Nanobody variants against ribonuclease P protein component

Target, ribonuclease P protein component from Streptococcus agalactiae serotype Ia: MKKTYRVKSDKDFQMIFSRGKNVANRKFVIYYLEKEQKHFRVGISVSKKLGNAVVRNAIKRKIRHVLLSQKTALQDYDFVVIARKGVEELDYQALEKNLIHVLKIAGLI

Starting nanobody, numbered sequentially along its chain: QVQLQESGGGLVQPGGSLRLSCAASGFTINDYLMSWVRQAPGEGREWVSSIITAYDLTYYADSVKGRFTIARDNVKNTLYLLMDSLKSDDTAVYYCAKSAQDVDGGEYGSYWGQGTQVTVSS

Co-folded model of the target and the binder:
Amino acid sequence: MKKTYRVKSDKDFQMIFSRGKNVANRKFVIYYLEKEQKHFRVGISVSKKLGNAVVRNAIKRKIRHVLLSQKTALQDYDFVVIARKGVEELDYQALEKNLIHVLKIAGLI
Amino acid sequence: QVQLQESGGGLVQPGGSLRLSCAASGFTINDYLMSWVRQAPGEGREWVSSIITAYDLTYYADSVKGRFTIARDNVKNTLYLLMDSLKSDDTAVYYCAKSAQDVDGGEYGSYWGQGTQVTVSS
């Protein structure tokens, strides 16, 4: 996923958290903020409680892959995907199903 | 009734340390985004730090990163700001803020405490 599609600075994350809305299912929380922009930007947050760096990076890669598969359907918002406890145990198919579900609840797809 | 009460401010020399506390009542801090915001005299509000308490995800303004630490105690329902290496630029009234939305969804709006004064001068 290109760097222009990523939320990177702590200030940008804070703006999404403080000004945006959130929704959740059992595996994910989505914070999202509608903005006038040409494309979406996404941040991915995985707590150290979910595992070591190898585990956390594997989770992030799976999330990015699902988001890429949904690129044309995603609304042009800023959003943050937060992985909840239990995501580290999911295979790709289960992770994909749960992430698509919460994205639909958020109205991002 | 949401209530936030900040304390722990005071006069400190440059390079010194303080711990600010924010006692919360009427809600469980673990369910919300909690923030520290500060305001110097005659200035606008400046975001300092935030925590999504349920997930221990912390965020800091560039001006305080590496010097300040946001923390919480869920048993005491209290938010903290541990401030080290204080500078004169840190002089401000510090406010604790609660997001209107909980971690799993909810209502919107923000709540603030009355603030605690931090003064850094030699």

Every structure and binding effect here is a computer model's presumably sensible estimate, and none is measured.

1. Would ordering Q101Y give me a better binder than the starting design, my first baseline? In the binder's CDR3, Q101 lies against target K21 and hydrogen bonds to both the backbone and side chain of target N22. Prediction: No, a worse binder. The model cannot place the variant reliably, but a rigid tyrosine probably cannot reproduce the bonds of glutamine's amide. Q101 stays.

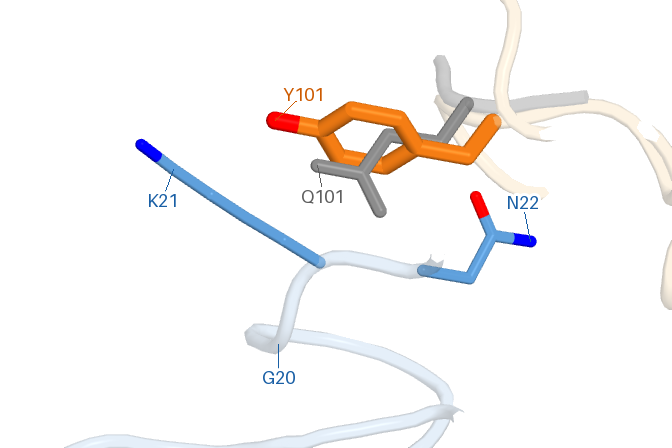
Q101Y beside target G20, K21 and N22, with the old side chain gray, the new one orange and target residues blue. Throughout, dashed lines are the polar contacts of just the one model drawn; only those that persist from model to model count as bonds in the text.

2. What happens to binding in the L57N/G105Y variant? L57 in CDR2 touches target S45, S47 and I82, while the backbone of G105 in CDR3 hydrogen bonds to target N22. Prediction: It likely falls sharply. No dependable pose emerges, and neither swap is kept. Polar asparagine may suit target I82 poorly, or tyrosine may crowd the loop where glycine fits.

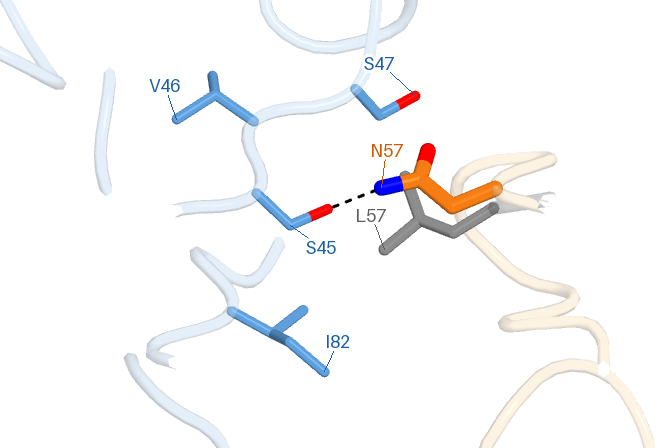
L57N near target S45, S47 and I82.

3. How would L57I/Q101V change the binder's engagement with the target? L57 meets target S45, S47 and I82, and Q101 meets target K21 and N22. Prediction: It greatly weakens engagement. The new contacts are uncertain, and the baseline stands. Isoleucine branches closer to the backbone than leucine, and valine's side chain cannot hydrogen bond, so either could be responsible.

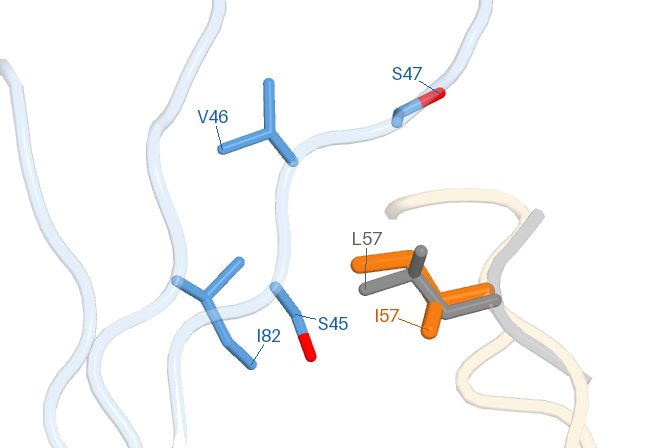
L57I near target S45, S47 and I82.

4. Can I order L33V/Y59M without worrying about losing binding? L33 in CDR1 rests on target F17 and S18. Y59 in CDR2 contacts target D10, F13 and F17 and hydrogen bonds to target S45. Prediction: No, binding likely drops. The pose is unresolved, but a shorter side chain at 33 or a missing ring at 59 could leave target F17 less well covered. Both swaps are dropped.

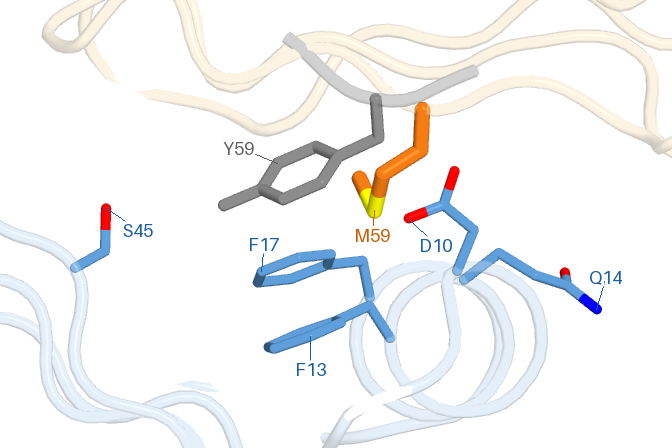
Y59M among target D10, F13, F17 and S45.

5. Does Y55L/Y59V weaken binding? Y55 in CDR2 lies on target V29, I82 and R84, and its backbone bonds to target S47. Y59 spans target D10, F13, F17 and S45. Prediction: Yes, severely. The model settles on no clear arrangement, and the baseline holds. Removing two aromatic rings plausibly costs CDR2 much of its contact surface.

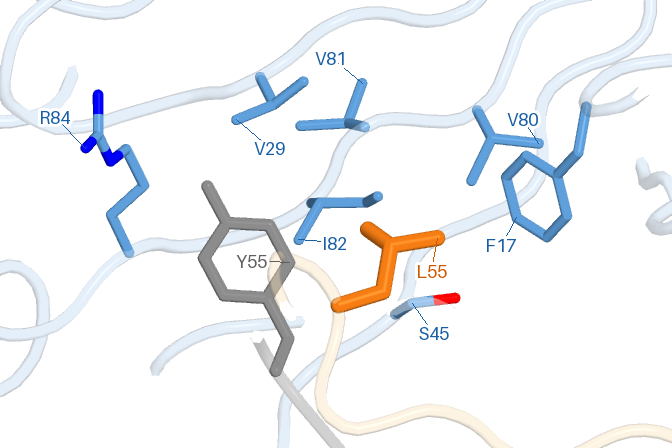
Y55L laid onto the baseline's pose, near target V29, I82 and R84.

6. Would ordering Y55L/D102L give me a better binder than I have now? Y55 covers target V29, I82 and R84, and D102 in CDR3 bonds through its backbone to target N22. Prediction: No, a worse one. Its placement is doubtful, and it is set aside. Leucine may be a poor substitute for the flat ring at 55, or may alter the loop's shape at 102.

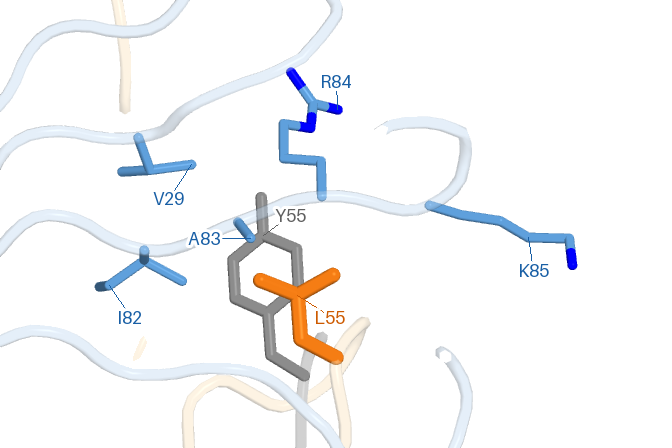
Y55L beside target V29, I82 and R84.

7. What happens to binding with S50P/V103Y? S50 in CDR2 only grazes target Q14, and V103 in CDR3 brushes target N22, V29 and Y31. Prediction: It likely goes far down. There is no trustworthy pose, and the light original contacts do not explain the loss. Proline might distort the backbone, or tyrosine might lack room. The baseline is unchanged.

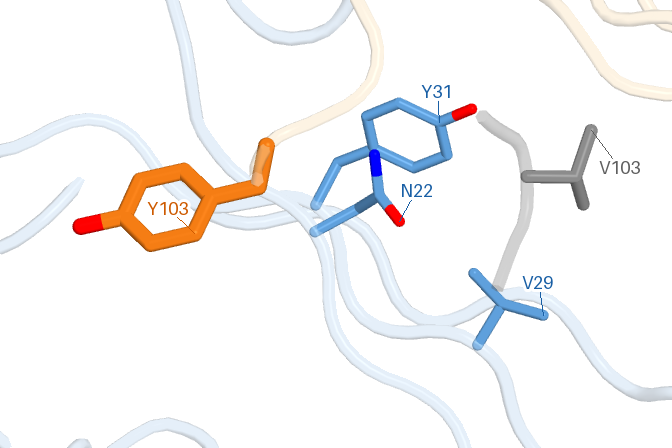
V103Y laid onto the baseline's pose, near target N22, V29 and Y31.

8. How would Y55R change engagement with the target? The Y55 ring sits against target V29, I82 and R84. Prediction: It weakens engagement greatly. The model cannot position this variant with confidence, and Y55 stays. A positive charge probably fits badly on two hydrophobic residues, especially with the target's own positive R84 alongside.

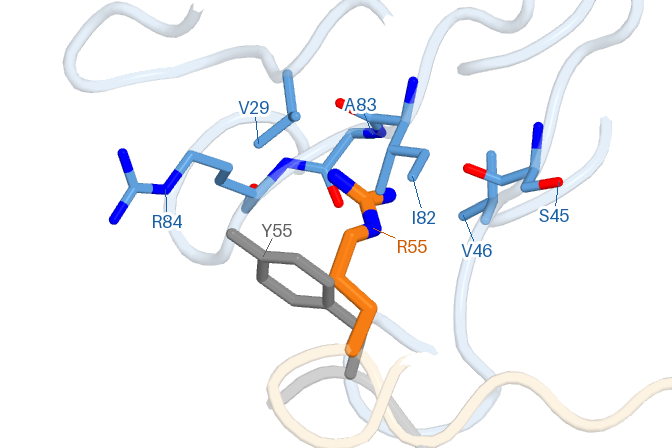
Y55R laid onto the baseline's pose, near target V29, I82 and R84.

9. Can I order I52L/Q101H without risking a loss of binding? I52 in CDR2 touches target F17, while Q101 lies on target K21 and bonds to target N22. Prediction: Yes, binding should improve. The pose shifts, with L52 reaching target Y31 as well as F17 and H101 bonding to the backbone of target G20. The backbone of binder E107 gains a bond to target S18. Binder Y55 and D104 lose contact with target R84, and binder D102 loses its bond to target N22. Broader hydrophobic packing at 52 may outweigh these losses, though neither swap can be credited alone. This becomes the baseline.

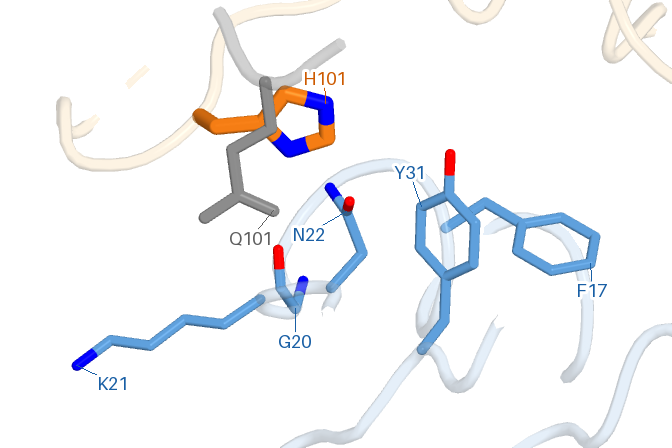
Q101H near target G20, K21 and N22.

10. Does Y55G/Y59K weaken binding? Y55 now rests on target V29 and I82, and Y59 still meets target D10, F13, F17 and S45. Prediction: Yes, by a wide margin. No reliable complex is modelled, and both tyrosines stay. Glycine probably leaves a hydrophobic patch bare, while lysine, although it could pair with target D10, offers the neighboring phenylalanines no ring.

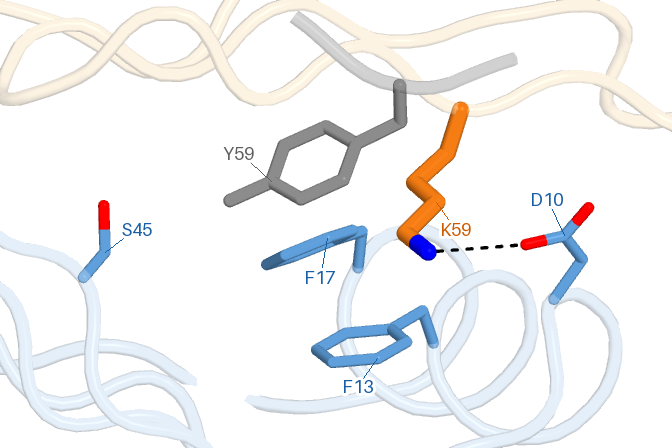
Y59K among target D10, F13, F17 and S45.

11. Would ordering L52W/E107W give me a better binder? L52 fits against target F17 and Y31, and the backbone of E107 in CDR3 bonds to target S18. Prediction: No, a much worse binder. Where the tryptophans would sit is unclear, but either could be too bulky for its site. Neither is carried forward.

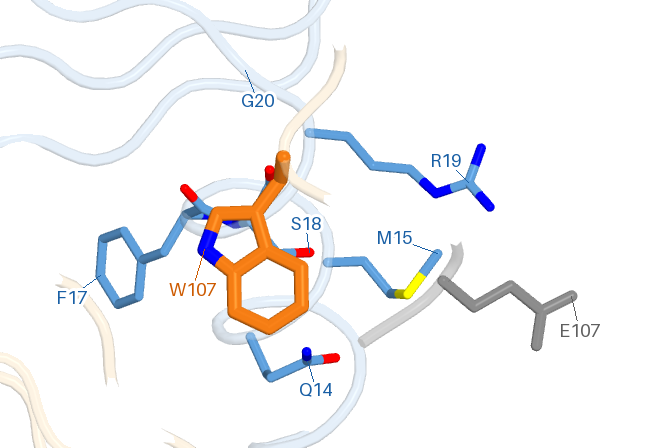
E107W laid onto the baseline's pose, near target Q14, F17 and S18.

12. What happens to binding in the L33F/H101R variant? L33 touches target F17 and S18, and H101 bonds to the backbone of target G20. Prediction: It likely goes up. F33 adds contact with target Q14, R101 lies along target K21, and the backbones of binder D102 and V103 gain bonds to target N22. Binder D56 and L57 lose packing against target K49 and S47 respectively, and binder E107 loses its bond to target S18. The ring may cover the target helix more fully, while arginine presumably meets lysine through its hydrocarbon stem, since both are positive. Both swaps enter the baseline.

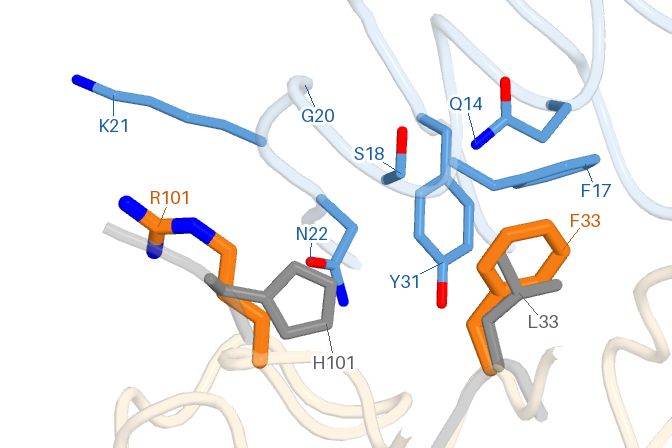
L33F/H101R near target Q14, F17, S18, K21 and N22.

13. How would F33L change the binder's engagement? F33 covers Q14, F17 and S18 on the target helix. Prediction: It weakens engagement. Leucine keeps target F17 and S18 but loses Q14, and binder V103 loses its bond to target N22. This single reversal indicates that phenylalanine helps in its own right, probably through its greater reach. F33 stays.

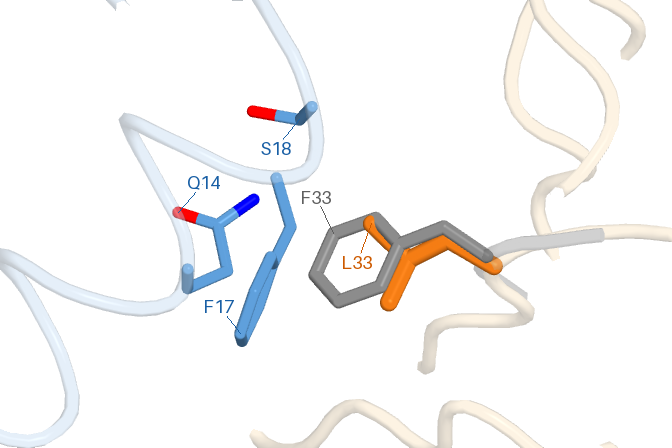
F33L beside target Q14, F17 and S18.

14. Can I order F33W/R101Y without worrying about losing binding? F33 contacts target Q14, F17 and S18, and R101 leans on target K21. Prediction: No, binding likely drops steeply. The geometry is uncertain, and the baseline stands. Tryptophan may overfill the site, and tyrosine at 101 is also unfavorable in trial 1, so both could contribute.

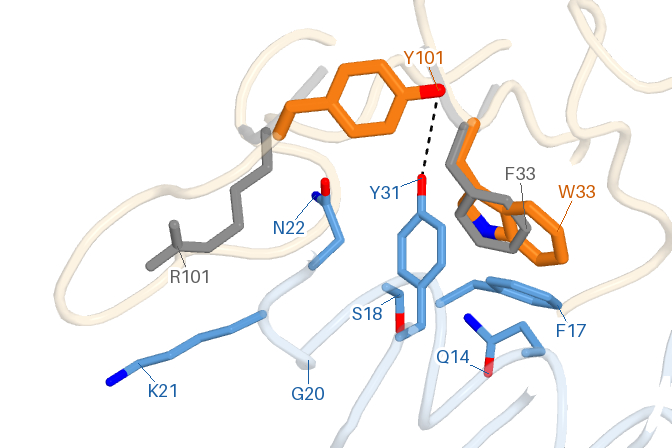
F33W/R101Y near target Q14, F17, S18 and K21.

15. Does Y55E/Y59R weaken binding? Y55 sits on target V29 and I82, and Y59 on target D10, F13 and F17. Prediction: Yes, heavily. The model finds no convincing fit, and the pair is dropped. Burying charged groups against these largely nonpolar surfaces probably costs more than any pairing with target D10 could return.

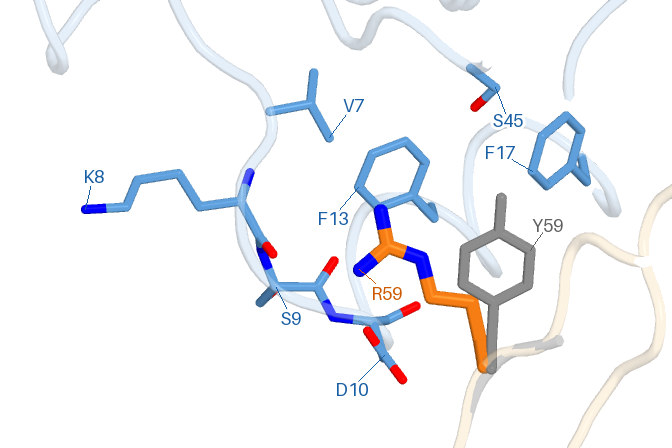
Y59R laid onto the baseline's pose, near target D10, F13 and F17.

16. Would ordering Y55V/L57T improve on my current binder? Y55 touches target V29 and I82, while L57 touches target S45 and I82. Prediction: No, it gives a far worse binder. The new contacts cannot be read reliably, but these shorter, branched side chains may fail to reach the target's strands around I82. The baseline holds.

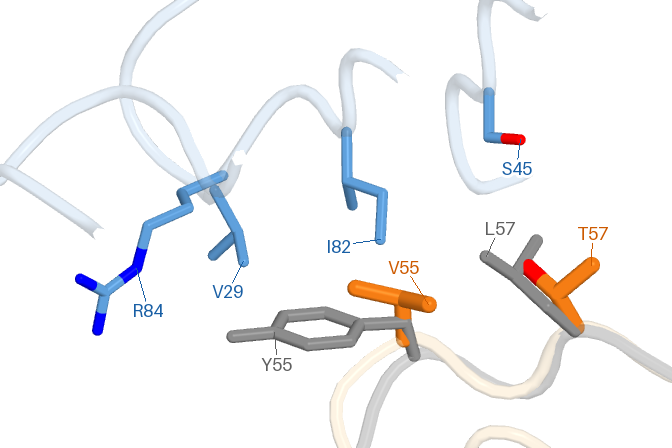
Y55V/L57T laid onto the baseline's pose, near target V29, S45 and I82.

17. What happens to binding with F33Y/R101Q? F33 lies over target Q14, F17 and S18, and R101 against target K21. Prediction: It likely falls a long way. Y33 keeps target F17 and S18 but loses Q14, Q101 only skims target G20, K21 and N22, and binder V103 loses its bond to target N22. The added hydroxyl may displace the ring, or glutamine may support CDR3 less well in this setting. Neither swap is kept.

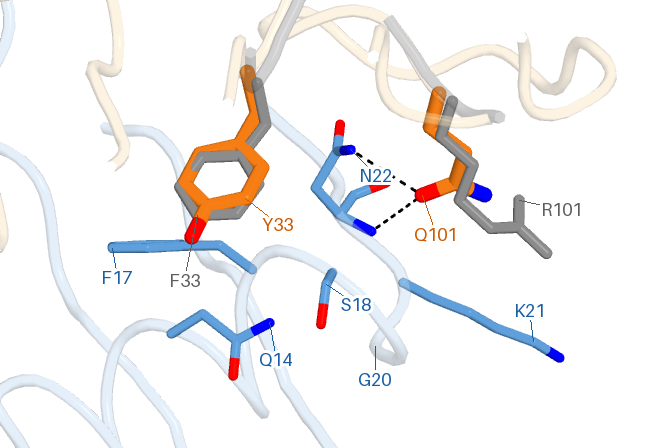
F33Y/R101Q near target Q14, F17, S18, K21 and N22.

18. How would Y55F change the binder's engagement with the target? Y55 rests on target V29 and I82. Prediction: It strengthens engagement. F55 touches the same residues, so the contacts alone do not explain the gain. Phenylalanine may suit this hydrophobic patch because it keeps the ring while shedding a polar hydroxyl. The swap joins the baseline.

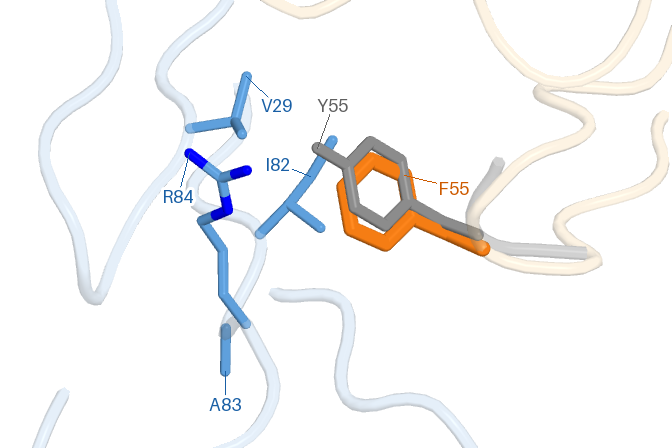
Y55F beside target V29, I82 and R84.

19. Can I order D56E/Y59F without risking a loss of binding? D56 in CDR2 forms a salt bridge with target K49, and Y59 contacts target D10, F13 and F17. Prediction: No, binding likely drops sharply. The pose shifts, leaving E56 without the bridge and only just reaching target K48. F59 meets target D10 and Q14, away from F13 and F17, and binder L57 leaves target I82. Binder R72 moves away from the like charge of target K49, apparently too small a relief to compensate. Aspartate's length or tyrosine's hydroxyl may help hold the pose, and both residues stay.

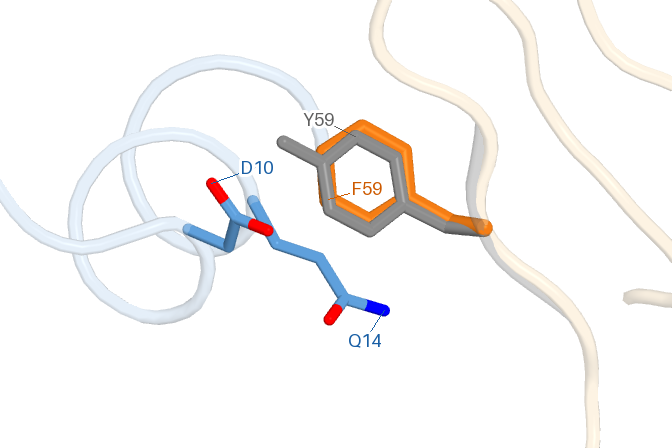
Y59F near target D10 and Q14, with the old binder laid onto the new pose.

The best design overall is the one from trial 18. It carries L33F/I52L/Y55F/Q101R, has a confidently modelled interface and is predicted to bind far better than the start.

Final sequence: QVQLQESGGGLVQPGGSLRLSCAASGFTINDYFMSWVRQAPGEGREWVSSILTAFDLTYYADSVKGRFTIARDNVKNTLYLLMDSLKSDDTAVYYCAKSARDVDGGEYGSYWGQGTQVTVSS

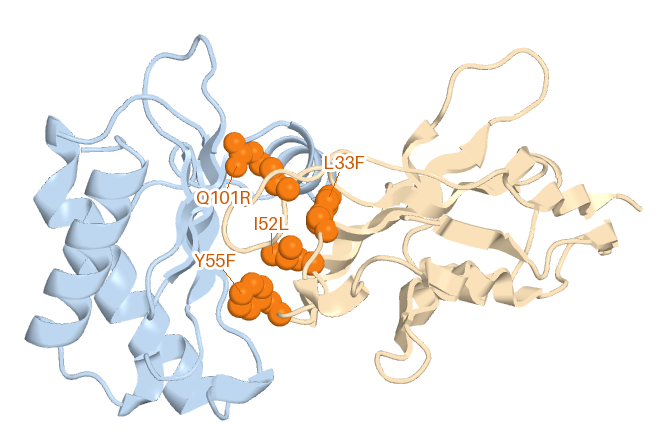
The whole final complex, with the target pale blue, the binder pale orange and the side chains of L33F/I52L/Y55F/Q101R as orange spheres.

The predictions favor a binder that covers two neighboring hydrophobic surfaces on this target. On the helix bearing target F13 and F17, they favor phenylalanine at binder position 33, tyrosine at 59 and leucine at 52, which also reaches target Y31. On the strands bearing target V29 and I82, they favor phenylalanine at binder position 55 and leucine at 57. The evidence is cleanest for F33 and F55, which single swaps isolate.

Around that core, the favored design lays R101 against target K21 and offers the CDR3 backbone to target N22. It pairs binder D56, D104 and K65 with the opposite charges of target K49, R84 and D10 respectively. Framework residues W47 and Y60 also meet the target helix, though no trial varies them.

The predictions disfavor arginine at binder position 55 and tyrosine at 101. With less certainty, since these swaps come in pairs, they also argue against small or charged side chains at 55 and 59, polar ones at 57, and tryptophan at 33 or 52. Even a conservative pair such as D56E/Y59F can carry a large predicted cost, so exact shape appears to matter along with chemical class.